Researcher: The target is a short chain dehydrogenase from Raineya orbicola, possibly just one domain, and the binder is a nanobody, numbered sequentially.

Target: MDLKRLLEKILFPTSKINQKRLEKAIQGKTILITGATFGIGEATAYLLAVSGVHLVLVARSEEKLVFLKNELEKKACRVSIFRADLYEETQVKELNQFIQTDLVLRQKLNSFYKLWILGII

Starting binder: EVQLAESGGGLVEPGGSLRLSCAASGRIKRLNVMGWGRQAPGKQRELVATISRGGITDYVDSVKGRFTISRDNAKNTVYLQMNSLKPEDTAVYYCNAIYTDESDNFYSSWGQGTQVTVSS

Where is the site?

Modeller: It spans the target's strands around V56 and R78 to R83, helical residues K69 and T90 to Q100, and the following loop. All structures and binding changes here are computed predictions, not measurements.

Researcher: The binder's F106, in CDR3, packs against target V56, S80, F82 and F98. Would binding be better or worse after F106V?

Modeller: Neither; it should be similar. Valine loses V56 and S80 but keeps both phenylalanines and a backbone hydrogen bond to target I81, which may be enough. F106 stays.

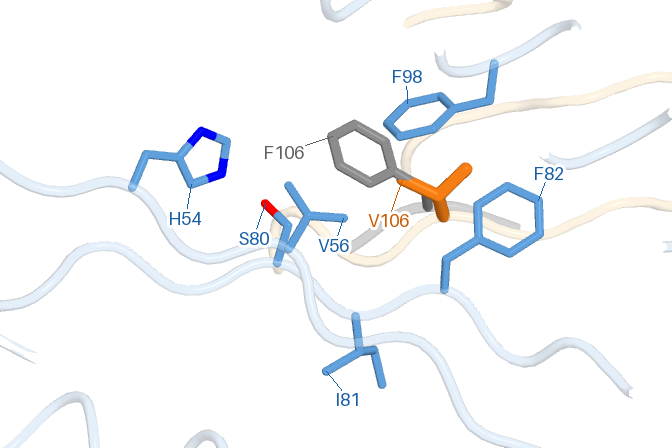
F106V near target V56, F82 and F98, with the old side chain gray, the new one orange and target residues blue. The close-ups each come from a single predicted structure, whose polar contacts are dashed; the description keeps to bonds found in a majority of the models.

Researcher: In CDR1, N32 touches target F98 and hydrogen-bonds to target D102. True or false: N32S weakens binding.

Modeller: True, and the predicted drop is large. No reliable pose emerges; serine may be too short to span those partners.

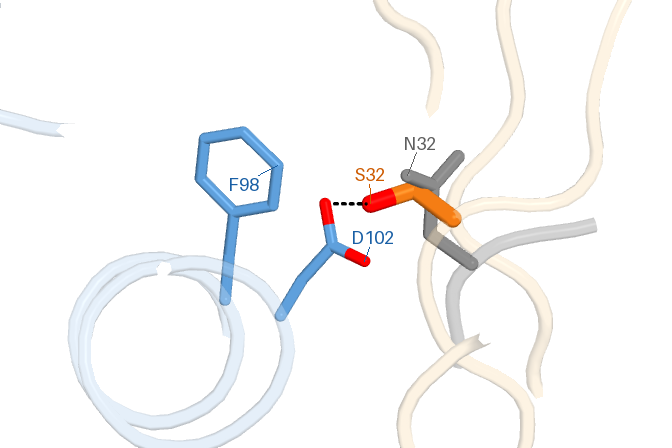
N32S beside target F98 and D102.

Researcher: D104, in CDR3, makes a backbone hydrogen bond to target S80. Is D104G worth it?

Modeller: Probably not; binding is predicted to fall, and the pose is uncertain. Glycine could make that same bond, but may leave the loop too flexible.

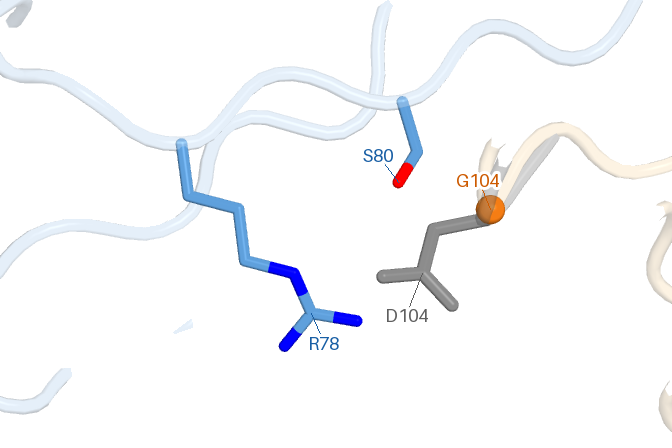
D104G near target R78 and S80.

Researcher: D58, in CDR2, hydrogen-bonds to target Q97, while the backbones of S103 and D104 bond to target K69 and S80. Better or worse after D58R+S103E+D104N?

Modeller: Worse, apparently. The prediction yields no dependable pose, and with three charges changed together, no single edit can be blamed.

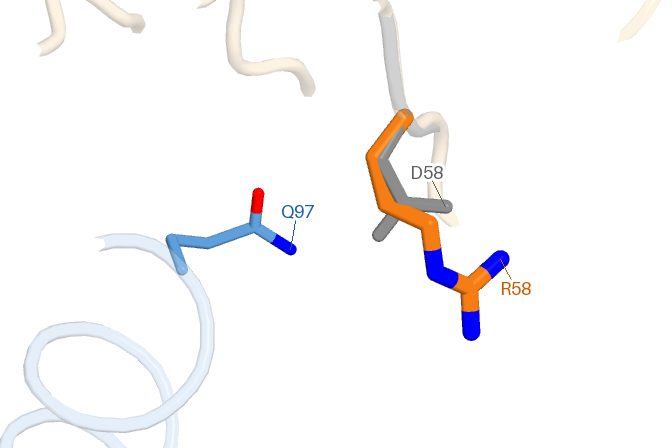
D58R near target Q97, with the variant laid onto the earlier design's pose.

Researcher: T50, in CDR2, both packs against and hydrogen-bonds to target Q97. True or false: T50V binds less tightly.

Modeller: False; predicted binding is roughly equal. The similarly shaped valine keeps the packing without the hydrogen bond, so that bond seems dispensable here. T50 stays.

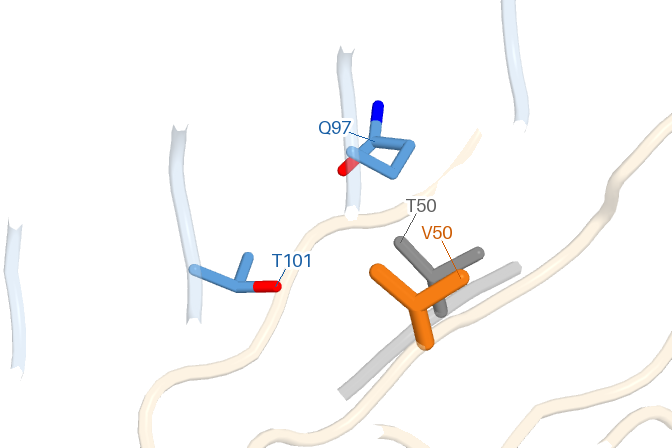
T50V near target Q97 and T101.

Researcher: N96, in CDR3, only grazes target E94. Is N96R worth making?

Modeller: Probably not; a large loss is predicted, with no trustworthy pose. Arginine complements glutamate in charge, but may be too bulky at the base of this loop.

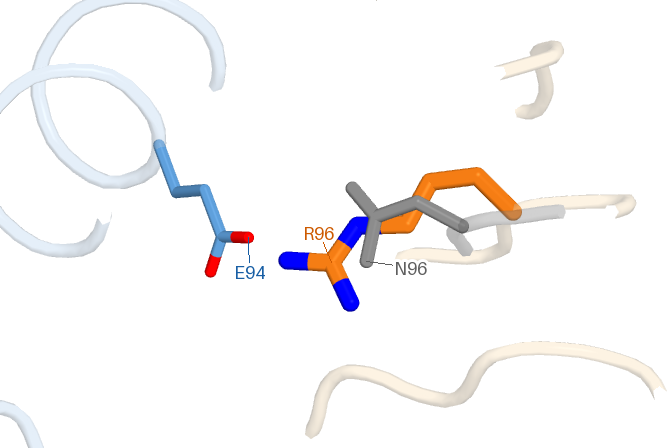
N96R beside target E94.

Researcher: I98, in CDR3, rests against target F82, E94 and F98. Would I98G help or hurt?

Modeller: Neither, by the prediction. Glycine keeps only a faint contact with F98, while the binder's S108 gains packing against E94, perhaps compensating. The starting design remains the best so far.

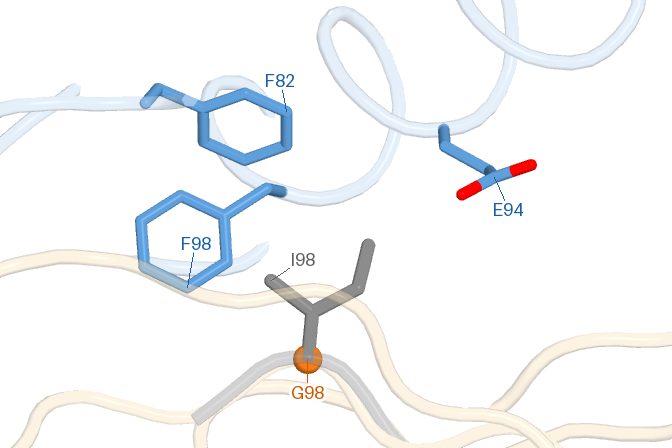
I98G near target F82, E94 and F98.

Researcher: S108, also in CDR3, hydrogen-bonds to target E94. True or false: S108N loosens binding.

Modeller: True; predicted binding is far weaker, and no clear pose forms. Asparagine can hydrogen-bond too, so its geometry may be unsuitable.

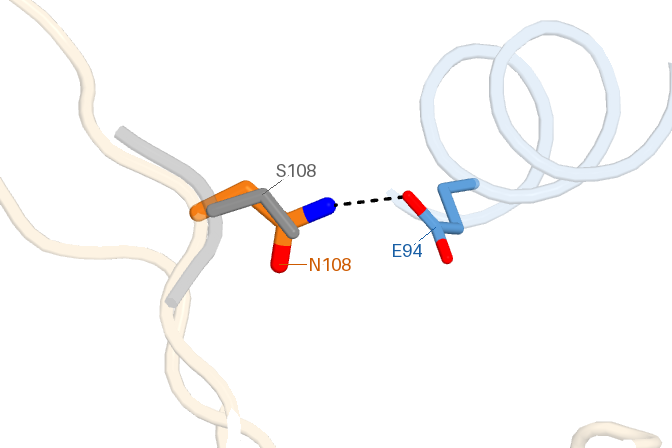
S108N beside target E94.

Researcher: S52, in CDR2, lies against target T101. Is S52T worthwhile?

Modeller: Probably not; binding is expected to fall. The pose is too uncertain to show why, though threonine's branch might sit awkwardly in this loop.

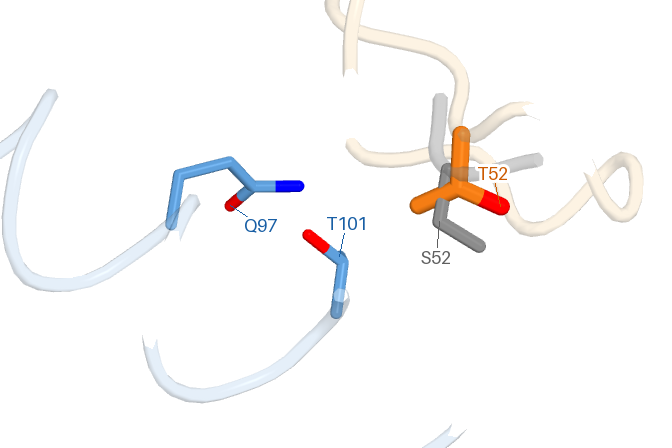
S52T near target Q97 and T101.

Researcher: Back to D58 and its hydrogen bond to target Q97. Better or worse after D58F?

Modeller: Better, the prediction says. The ring packs against Q97, and the binder's I56 gains contact with target T101, although T50 stops packing on Q97. A broad nonpolar face probably suits the glutamine's side chain. This becomes the best design so far.

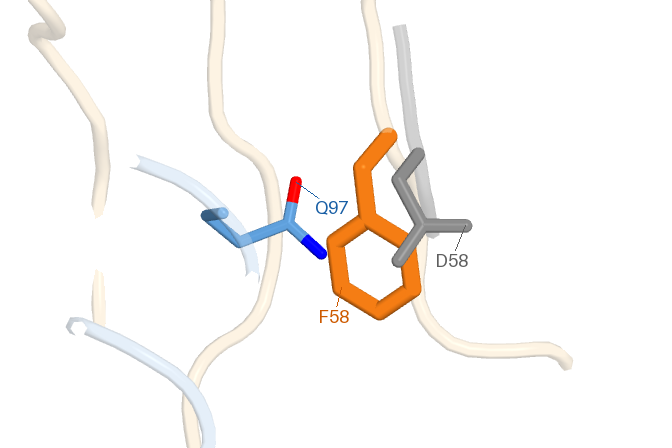
D58F beside target Q97.

Researcher: N105, in CDR3, packs against target K69 and I81, hydrogen-bonding to the lysine and to the I81 backbone. True or false: N105D binds less tightly than the best design so far.

Modeller: True, by a wide predicted margin, with no credible pose. Aspartate could pair with lysine, so the contacts don't readily explain this.

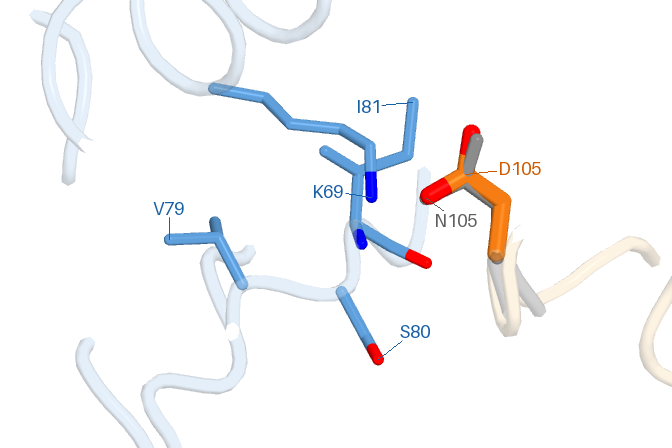
N105D near target K69 and I81, with the variant laid onto the earlier design's pose.

Researcher: In the current model, S103's backbone bonds to target K69, D104 bonds to target S80 and forms a salt bridge with target R78, and Y107 hydrogen-bonds to target E62. Is S103T+D104E+Y107G worth it?

Modeller: Probably not; weaker binding is predicted. The pose shifts, T103 only brushes K69, E104 keeps S80 but loses R78, and G107 has no consistent partner. Any of those losses could contribute.

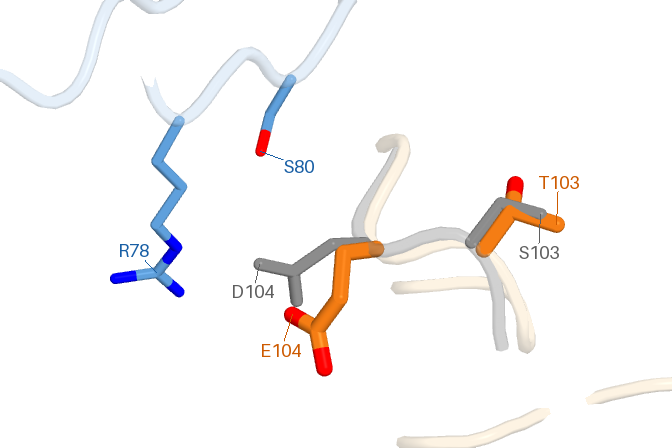
D104E and S103T, with target R78 and S80.

Researcher: S108 still hydrogen-bonds to target E94. Better or worse after S108R?

Modeller: Better, as modelled. Arginine forms a salt bridge with E94, packs against target F82 and Q91, and hydrogen-bonds to Q91 and the target's R83 backbone. Its reach and charge, which asparagine lacks, apparently outweigh R83's nearby positive charge. The binder's N96 also gains a bond to E94, while T50 loses its bond to Q97. S108R is carried forward with D58F.

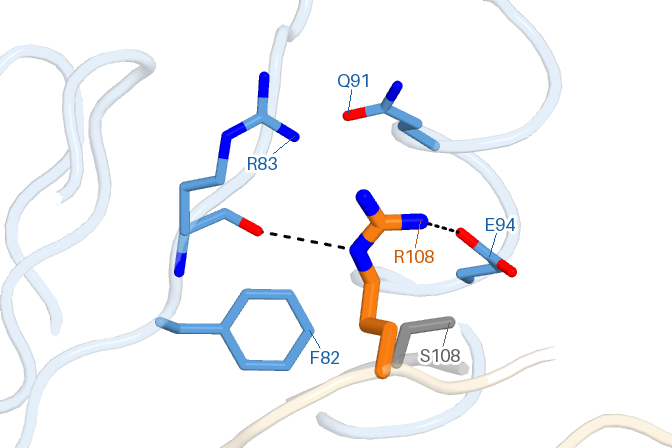
S108R among target F82, R83, Q91 and E94.

Researcher: T50 now scarcely meets target Q97, S52 lies against target T101, and N105 holds target K69 and I81. True or false: T50S+S52P+N105D weakens binding.

Modeller: False; it is predicted to bind far more tightly, and all three edits are kept. S50 packs against and hydrogen-bonds to Q97, P52 touches target Q100 and T101, and D105 forms a salt bridge with K69 while retaining I81. Target D102 loses the binder's N32 but gains a backbone bond with its R53. Proline may stiffen CDR2 usefully, but no edit can take the credit alone. Since N105D fared badly earlier, its effect seems to depend on the other residues present.

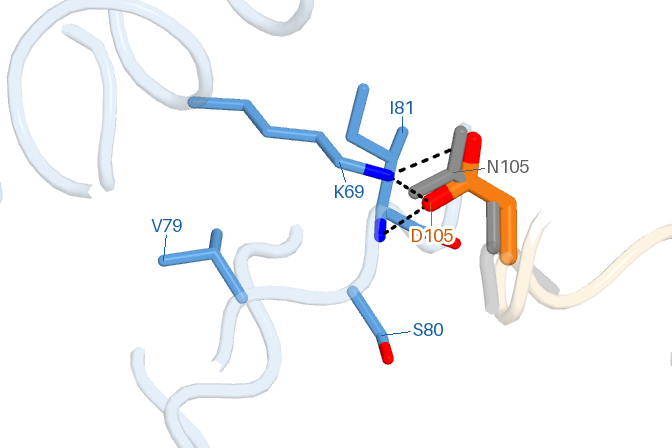
N105D beside target K69 and I81.

Researcher: D105 now pairs with target K69 and holds target I81. Is D105E worth making?

Modeller: Probably not; predicted binding falls sharply, without a reliable pose. The charge is unchanged, so the extra carbon may spoil the fit to both partners.

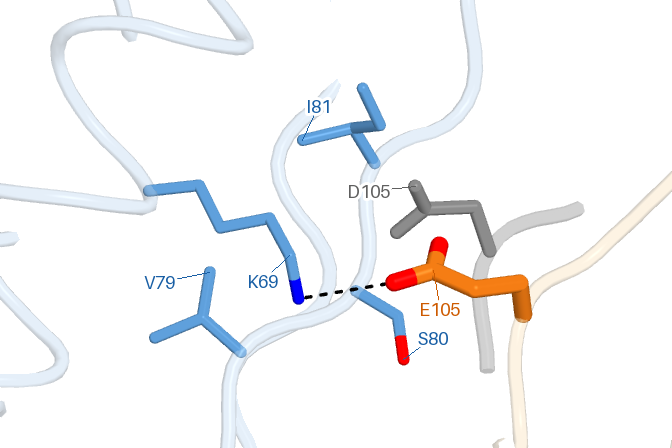
D105E near target K69 and I81.

Researcher: S50 bonds to target Q97, I56 in CDR2 skims target Q97 and Q100, and R108 engages target F82, R83, Q91 and E94. Better or worse after S50I+I56L+R108K?

Modeller: Much worse, apparently, and the pose is unresolved. Isoleucine cannot make serine's hydrogen bond, and lysine offers fewer than arginine, but these edits aren't separable.

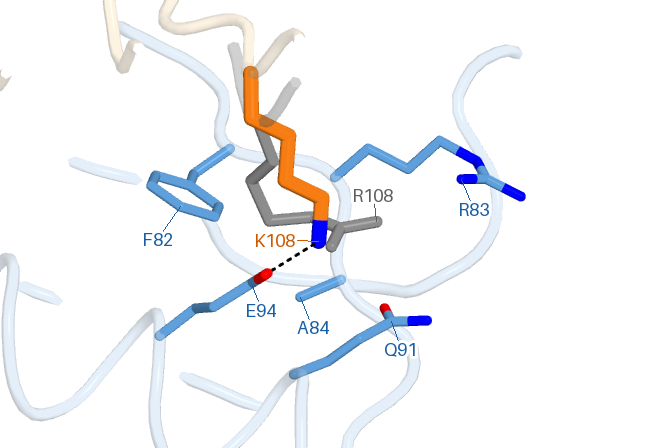
R108K near target F82, R83, Q91 and E94.

Researcher: D104 retains its salt bridge to target R78 and its backbone bond to target S80. True or false: D104Y reduces binding.

Modeller: True; the predicted loss is large, with no convincing pose. Tyrosine removes the charge and adds bulk. Every variant replacing D104 fares worse, which suggests that a short, acidic side chain suits it.

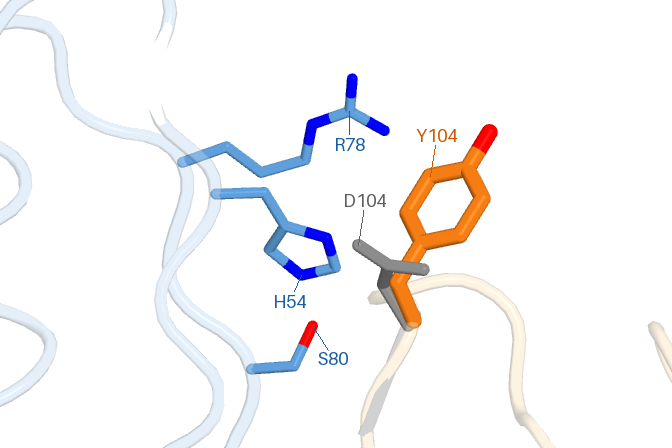
D104Y near target H54, R78 and S80.

Researcher: F58 packs against target Q97. Is F58H worth it?

Modeller: Probably not; binding is predicted to decline. Histidine still touches Q97, and the binder's L47 gains contact with target E94, so lost contacts don't explain it. The smaller, more polar ring may simply pack less well.

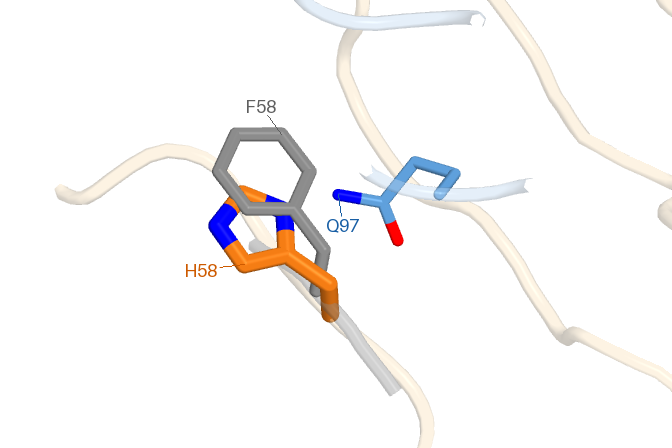
F58H beside target Q97.

Researcher: Which design is best overall?

Modeller: The one carrying T50S+S52P+D58F+N105D+S108R. It is predicted to bind far better than the start, with a confidently modelled interface.

Final binder: EVQLAESGGGLVEPGGSLRLSCAASGRIKRLNVMGWGRQAPGKQRELVASIPRGGITFYVDSVKGRFTISRDNAKNTVYLQMNSLKPEDTAVYYCNAIYTDESDDFYRSWGQGTQVTVSS

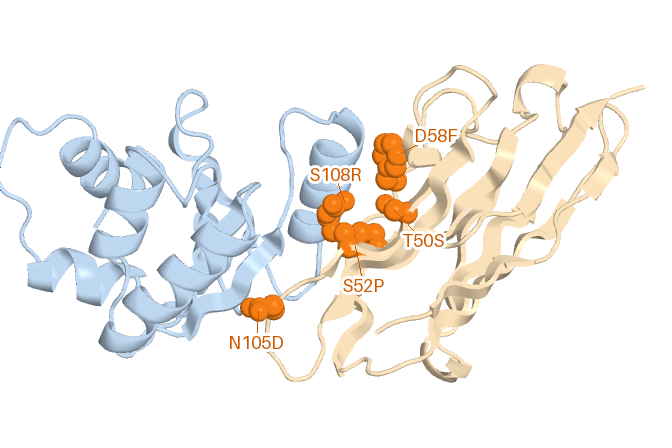
The final complex, with the target pale blue, the binder pale orange and side chains that differ from the start as orange spheres.

Researcher: What does this target want from a binder?

Modeller: The predictions favor a CDR3 that follows the target's S80 and I81 backbone, with aspartate at binder position 104 facing R78 and arginine at 108 reaching E94, Q91 and F82. Aspartate at 105, facing K69, is favored only alongside the other final edits. The binder's I98 and F106 cover target F82 and F98, though each can shrink individually with little predicted change.

Along target Q97 to T101, they favor phenylalanine at binder position 58 and, as part of that final combination, serine at 50 and proline at 52. Framework residues R45, L47 and W110 add contacts to the same helix.

They argue against serine at binder position 32, threonine at 52, histidine at 58, arginine at 96, glycine or tyrosine at 104, glutamate at 105 and asparagine at 108. Complementary charge alone seems insufficient: the side chain also needs the length and shape to fit.